# Recognizing the acidic face of a DUF6894 domain

An arginine stands out on one helix of the target, a positive charge at the end of a row of aspartates. The target is a DUF6894 domain-containing protein from Alphaproteobacteria, and the site spans this helix, an exposed strand and an acidic loop. No assay stands behind this account: the structures and all effects on binding are model predictions.

Target sequence: MPRYYFDAYDQSDLTRDEEGIHCDLRSEIQERAIDALPDMARDALPNGPNHDFRIQVRDESDRVVFRATLTLTSEWFEGGPAR

Starting minibinder, 94 residues: STERYARKKATVDGDTLTVTVTVEEDGRTATFTAKIPLKDLGLKPGETKRERIRHNGKTILMLRLRLPEDGTPNLTAQAIALNLSSNLALFKVQ

Predicted complex (target, then binder):
């Protein structure tokens, strides 16, 4: 049964997954990767006006087979409080 | 930028979930092991529950735990490392 590894990027901070999960279907890989992103954001944000989270999925041959990114951007416009 | 290597393992042995996280950063290694009785998780069939494993007030692991509708135990754990460098400061270098 194939095993897939879900590496997590918080900005430039990479944590490599060395355990992996058995997945048979593309939808399982996709759902598990995407589902991790809100949890990462909940624990890391707020932290500045811009922030990127990424899950990158590798197979047992170290090939990247799927990537999902969650990006926060924010900005002030004129008319907000001065301070 | 920081690169860390995490080996995390979650296994179910009868009625106990065992989670081990080993983190390596810059030649330093830290290991944490938790054993959680499944009954203490309070999962019902079809339920998904997210658990934070904390060490000294910091989250070191986020688990996604699921019990399928048919009641067959199928617990999956997904480690989400949020800030591992502060956790390495909590262990002596070996």

Each trial mutates the best binder so far, called the reference, and is compared with it.

## The helix arginine and the strand edge

Trial 1 changes the binder's tyrosine 5 to asparagine and arginine 64 to phenylalanine. The predicted effect is positive, and both mutations are kept. In the fifth strand, Arg64 formed a salt bridge with target Asp35 but sat close to the like charge of target Arg32. Phe64 packs against Arg32 instead, plausibly relieving repulsion. In the first strand, position 5 shifts its contact from target Arg16 to Glu18. Either mutation could contribute.

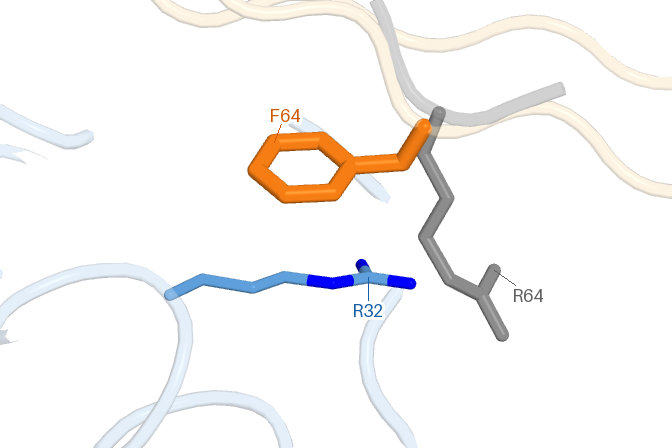
Arginine 64 to phenylalanine beside target Arg32, with the old binder laid onto the new pose; in close-ups, old side chains are gray, new ones orange and target residues blue. Dashes in these pictures mark polar contacts in a single prediction; the text follows the consensus of the predictions, so the two can differ.

Trial 2 takes asparagine 5 to arginine and lysine 8 to isoleucine. Predicted binding is stronger, making this the reference. Arg5 adds a salt bridge to target Glu18, although it lies near the positive Arg16. Ile8 gives up lysine's bridge to target Asp17 and rests against Glu19. Binder Arg7 also loses its bridge to Glu18, so the gain is not simply a matter of more ion pairs.

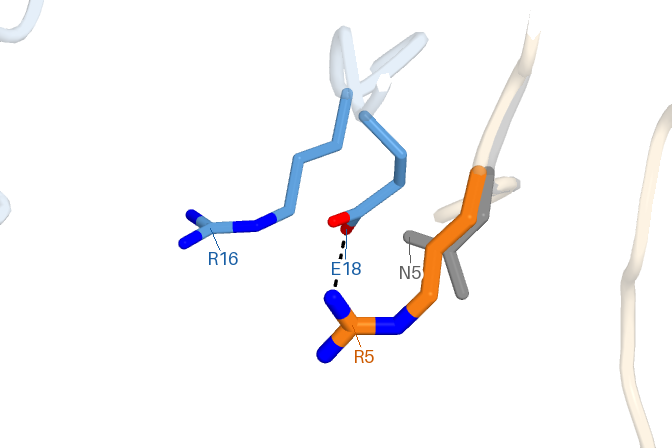
Asparagine 5 to arginine, with target Arg16 and Glu18.

## Along the acidic loop

In trial 3, isoleucine 8 to alanine with serine 85 to valine is predicted to be neutral, and the reference stands. The short Ala8 hardly reaches target Glu19, while Val85, in a late binder loop, trades a hydrogen bond to target Asp13 for packing. New contacts from binder Arg7 to Glu19 and Asn83 to Met40 may compensate.

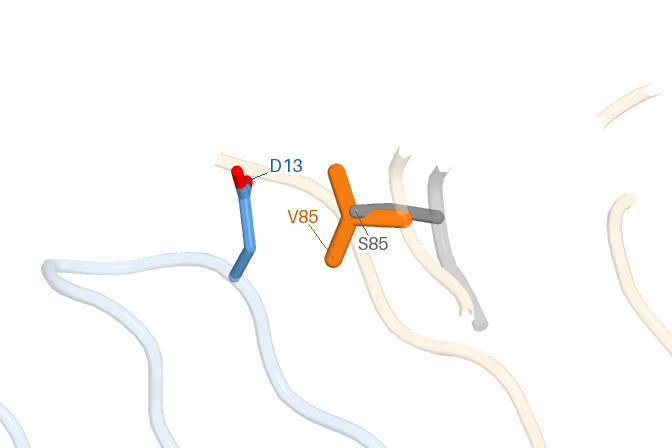
Serine 85 to valine beside target Asp13.

Trial 4 pairs arginine 7 to aspartate with lysine 58 to valine. The pair is expected to hurt and is dropped. Arg7 lay against target Glu18 and hydrogen-bonded to its backbone; Asp7 loses these contacts and brings a negative charge near Glu19. Since Val58 still touches target Asp43 as lysine did, position 7 is the likelier cause.

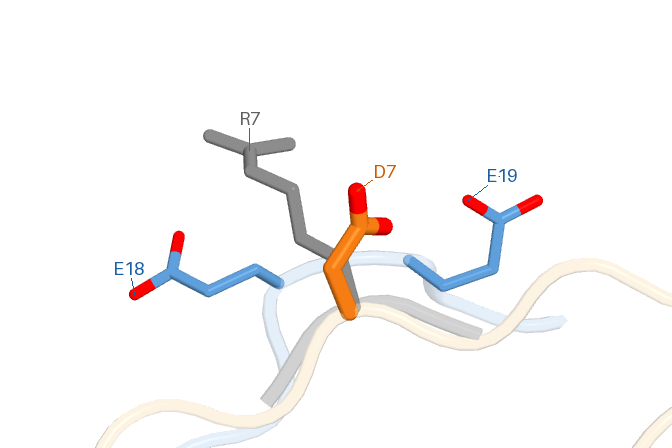
Arginine 7 to aspartate, with target Glu18 and Glu19.

Trial 5 introduces isoleucine 8 to methionine and alanine 81 to arginine. Predicted binding is weaker, so neither stays. The backbone of Met8 hydrogen-bonds to target Glu19, and Arg81, replacing a sixth-strand alanine that only grazed the target, forms a salt bridge with Asp17. These apparent gains do not explain the result, though binder Leu84 does lose its contact with target Thr15.

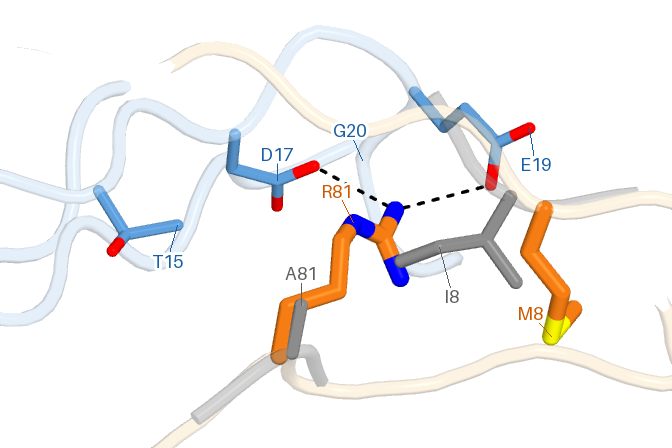
Alanine 81 to arginine and isoleucine 8 to methionine, with target Thr15, Asp17, Glu19 and Gly20.

## Between the helix and the strand

Trial 6 combines lysine 58 to glutamate with asparagine 83 to glutamine. The predicted effect is strongly negative, and both are discarded. In the reference, Lys58 packs against target Asp43 and Asn83 hydrogen-bonds to it. Glutamate could repel that aspartate, and the longer glutamine might misplace its amide, but the variant has no reliable pose in which to check either idea.

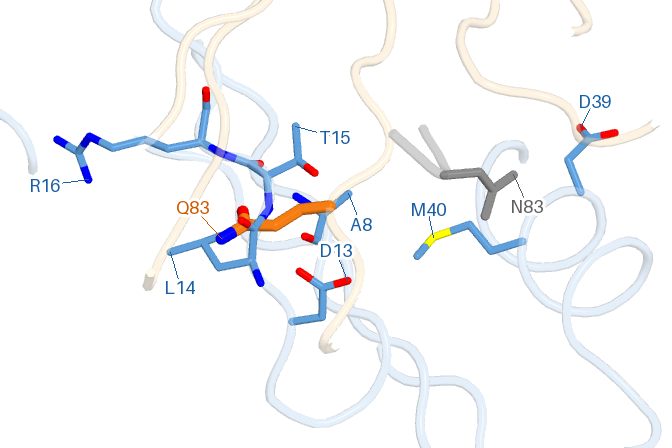
Asparagine 83 to glutamine, laid onto the earlier design's pose, with target residues including Asp13, Thr15, Asp39 and Met40.

In trial 7, arginine 4 to isoleucine and asparagine 83 to aspartate are predicted to be highly deleterious and are set aside. Arg4, just ahead of the binder's first strand, forms a salt bridge with target Asp13 and a hydrogen bond with Thr15. Isoleucine's side chain can make neither, and Asp83 would put an acid beside target Asp43. The complex cannot be modelled with confidence, so these explanations remain inferences.

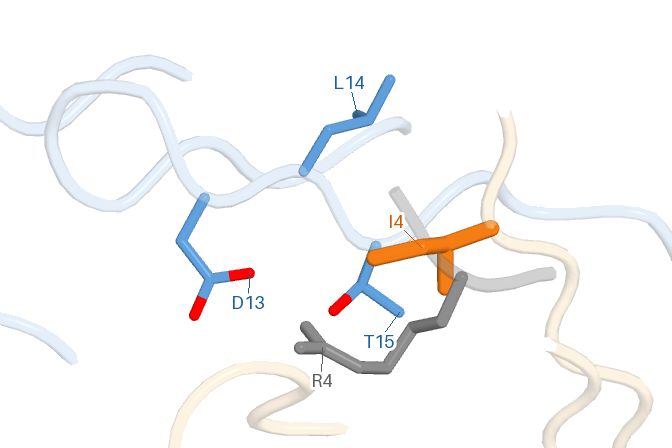
Arginine 4 to isoleucine, laid onto the earlier design's pose, with target Asp13, Leu14 and Thr15.

Trial 8 makes a single mutation, leucine 82 to isoleucine. It is expected to help and enters the reference. This loop residue moves from packing on target Ala36 and Met40 to packing on Asp39 and Met40. The two side chains are isomers, so isoleucine's branch nearer the backbone presumably fits the helix surface better. Elsewhere, binder Arg5 is no longer close to the charge of target Arg16, while Ile8 leaves Glu19.

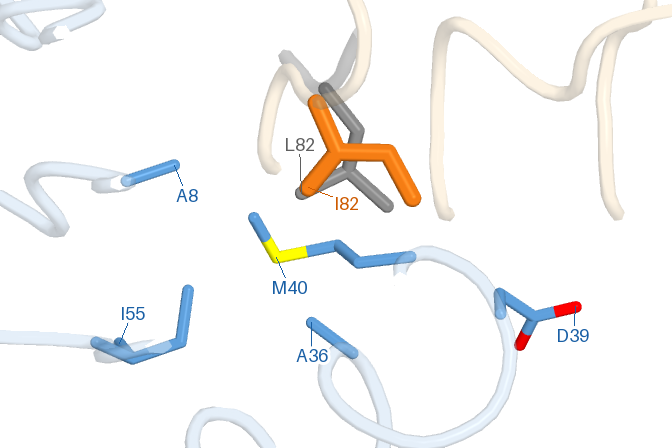
Leucine 82 to isoleucine, with target residues including Ala36, Asp39 and Met40.

Trial 9 changes alanine 79 to glycine and serine 86 to arginine. Predicted binding is essentially unchanged, and the reference is retained. Position 79 only brushes target Ile21 in either form. Ser86 had no stable partner, whereas Arg86 bridges to target Asp10 and lies against Ala44. Glycine's flexibility in a strand may offset this, as may the loss of binder Arg7's hydrogen bond to Glu18 and Leu84's contact with Thr15.

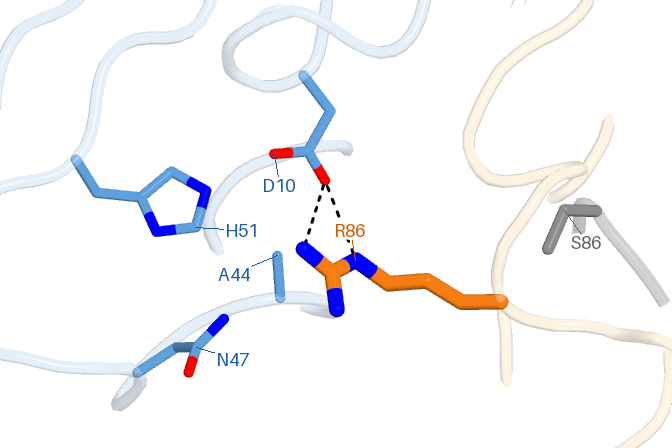
Serine 86 to arginine, with target Asp10, Ala44, Asn47 and His51 and the old binder laid onto the new pose.

## Glu18 and the surface around Arg32

Trial 10 replaces two neighbors, arginine 5 to tyrosine and arginine 7 to serine. The predicted effect is negative, and both arginines stay. In the current reference, each forms a salt bridge with target Glu18. Tyr5 only packs on Arg16 and Glu18, and Ser7 is barely in contact, so the acidic loop probably misses its positive partners.

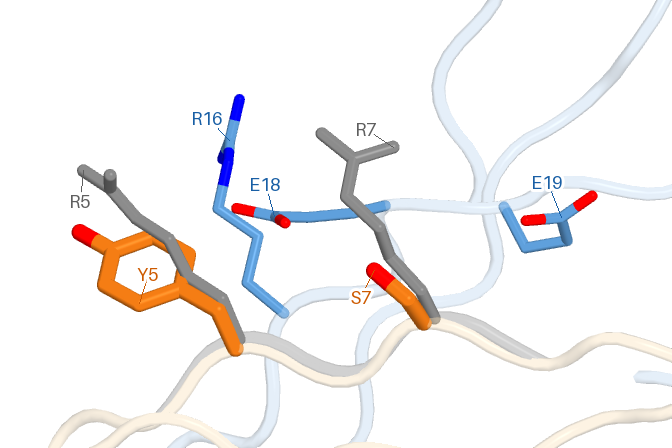
Arginine 5 to tyrosine and arginine 7 to serine, with target Arg16, Glu18 and Glu19.

With arginine 7 to leucine and isoleucine 80 to methionine, trial 11 gives weaker predicted binding and is not adopted. Leu7 packs on target Glu18 and Glu19 but lacks arginine's hydrogen bond and salt bridge, suggesting that bulk alone is insufficient. In the sixth strand, Met80 keeps isoleucine's contact with target Phe6 but loses Arg32, another possible cost.

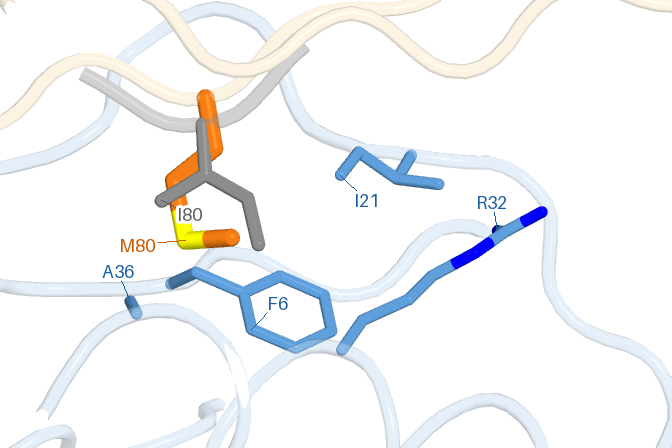
Isoleucine 80 to methionine, with target Phe6, Ile21, Arg32 and Ala36.

Trial 12 tests phenylalanine 64 to arginine with lysine 92 to arginine. The combination is predicted to be deleterious and goes no further. Position 92 has no lasting target contact either way, which points toward position 64. Arg64 gains salt bridges to target Glu31 and Asp35, yet again crowds the charge of Arg32. As in trial 1, the design with the neutral ring fares better.

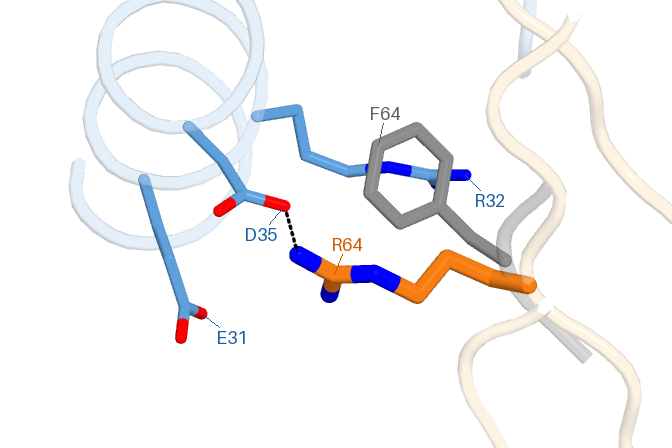
Phenylalanine 64 to arginine, with target Glu31, Arg32 and Asp35.

Trial 13 brings phenylalanine 64 to methionine and isoleucine 80 to valine. Together they are expected to hurt, leaving the reference in place. Met64 still packs on target Arg32, but lacks the flat aromatic face that suits an arginine. The smaller Val80 retains target Phe6 and loses Arg32, as methionine did. Poorer coverage of Arg32 is a reasonable inference, though the two effects cannot be separated.

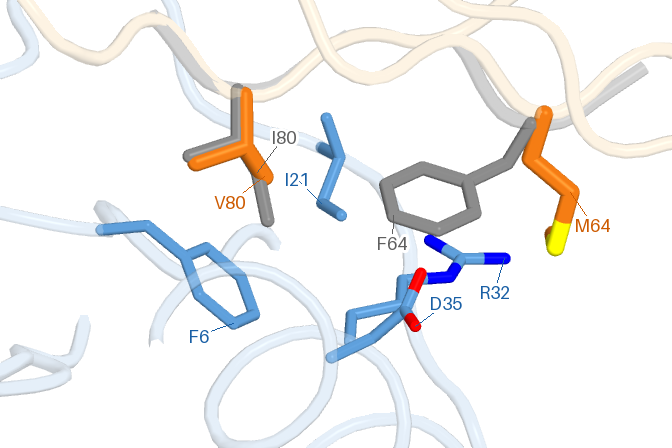
Isoleucine 80 to valine and phenylalanine 64 to methionine, with target Phe6, Ile21, Arg32 and Asp35.

In trial 14, arginine 4 to glutamate accompanies phenylalanine 64 to leucine. Predicted binding is much weaker, and neither is kept. Glu4 would face target Asp13 with a like charge in place of a salt bridge, and Leu64 removes the ring from target Arg32. The charge reversal looks more disruptive, but no dependable pose emerges to support this.

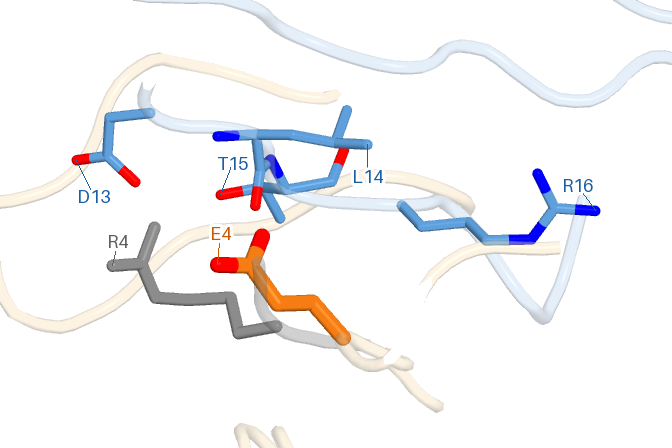
Arginine 4 to glutamate, laid onto the earlier design's pose, with target Asp13, Leu14, Thr15 and Arg16.

## The contacts around Thr15 and Asp10

Trial 15 joins leucine 84 to valine with serine 86 to arginine. The pair is predicted to be beneficial and becomes the reference. Val84 preserves the packing on target Thr15, and Arg86 again reaches Asp10 and Ala44. Binder Lys58 gains a salt bridge to Asp43, while the binder's N-terminus loses backbone bonds to target Leu14. Because Arg86 also appeared in the neutral trial 9, its value may depend on the accompanying mutation.

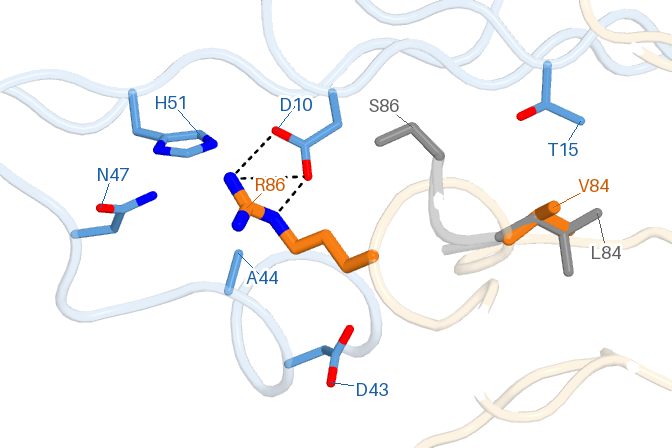
Serine 86 to arginine and leucine 84 to valine, with target Asp10, Thr15, Asp43 and Ala44 and the old binder laid onto the new pose.

Trial 16 tries arginine 4 to isoleucine with arginine 66 to histidine. These are expected to hurt severely and are dropped. The variant's placement is uncertain, but Arg66 had no persistent target contact, whereas Arg4 held target Asp13 and Thr15. Alongside trials 7 and 14, this implicates Arg4, although it is never mutated alone.

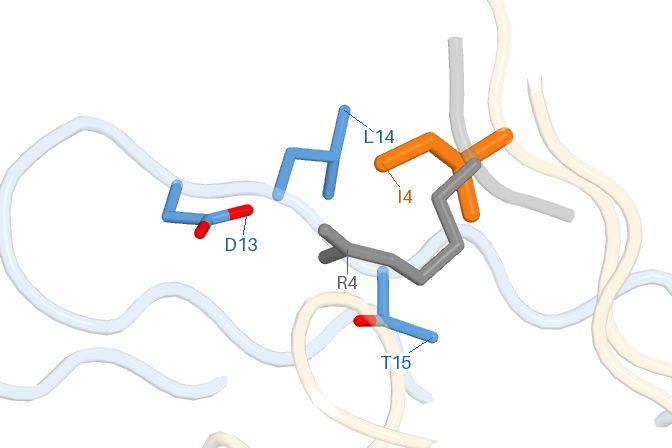
Arginine 4 to isoleucine on the earlier design's pose, beside target Asp13, Leu14 and Thr15.

For trial 17, alanine 6 to arginine with valine 84 to glutamate, the predicted effect is sharply negative, and the reference holds. Ala6 pairs its backbone with target Arg16 and Glu18, and a bulky side chain might obstruct that close approach. Glu84 would put a charge where valine packs on target Thr15. With no trustworthy pose, either could be responsible.

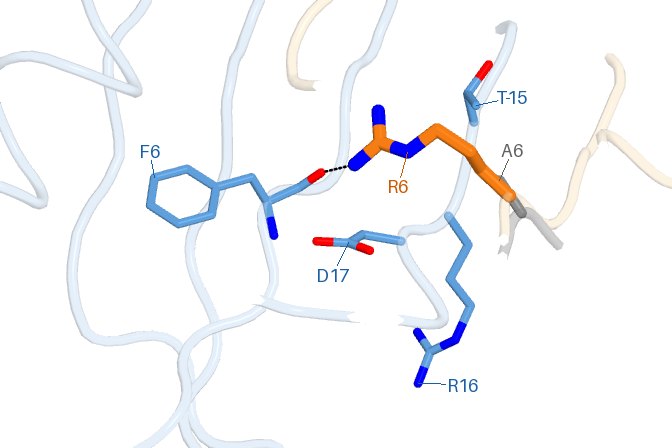
Alanine 6 to arginine, with target Phe6, Thr15, Arg16 and Asp17.

Trial 18 changes arginine 50 to lysine and asparagine 83 to aspartate. Predicted binding is far weaker, and both are rejected. Lys50, in the fourth strand, keeps the salt bridge to target Asp35. Asn83 had hydrogen-bonded to the backbone of target Asp39 and packed on Met40 and Asp43; Asp83 instead sits near the negative Asp10 and Asp43. Binder Lys58 and Thr59 also lose polar contacts with the helix. Repulsion at position 83 is the likelier cause.

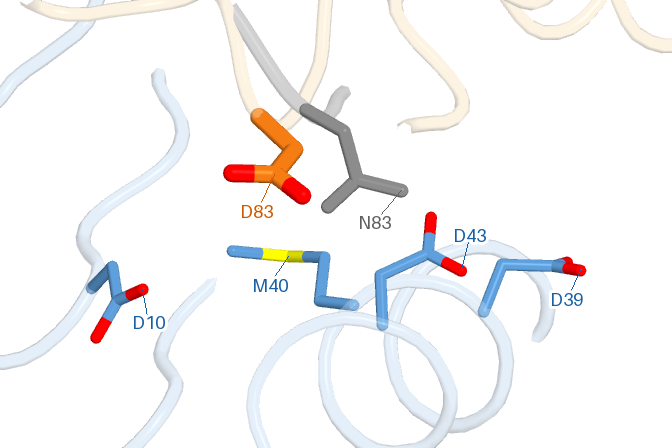
Asparagine 83 to aspartate, with target Asp10, Asp39, Met40 and Asp43.

## The interface as a whole

The best design comes from trial 15 and differs from the start by Arg5, Ile8, Phe64, Ile82, Val84 and Arg86. Its predicted binding is much stronger than the start's, and its interface is modelled with confidence.

Final sequence: STERRARIKATVDGDTLTVTVTVEEDGRTATFTAKIPLKDLGLKPGETKRERIRHNGKTILMLFLRLPEDGTPNLTAQAIAINVSRNLALFKVQ

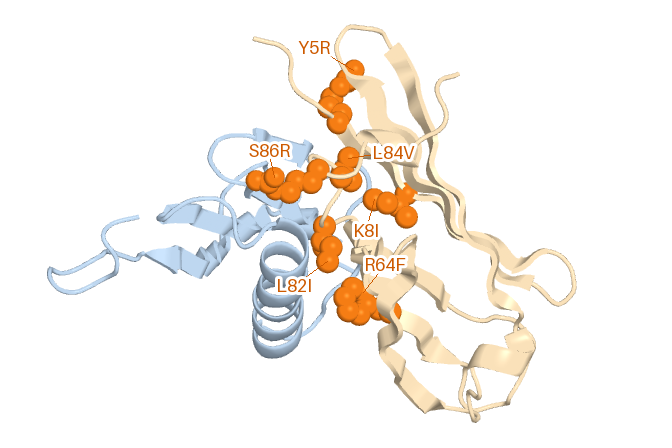
The final complex, with the target pale blue, the binder pale orange and side chains that differ from the start as orange spheres.

The predictions favor a binder that pairs its backbone with target Arg16 and Glu18 through positions 4 and 6, keeping position 6 small. They favor arginine at 4 for target Asp13 and Thr15, at 5 and 7 beside Glu18, and, more tentatively, at 86 for Asp10. Binder Arg50, Arg52 and Lys58 meet the helix's Asp35, Asp39 and Asp43, respectively.

Between these charges, the predictions favor neutral side chains of particular shapes: phenylalanine at 64 against target Arg32, isoleucine at 80 against Phe6 and Ile21, isoleucine at 82 on the helix, asparagine at 83 beside it, and a compact hydrophobic residue at 84 on Thr15. Only the preference at 82 rests on an isolated mutation. They disfavor acids at binder positions 4, 7, 58, 83 and 84, and a positive charge at 64, even when it brings extra salt bridges.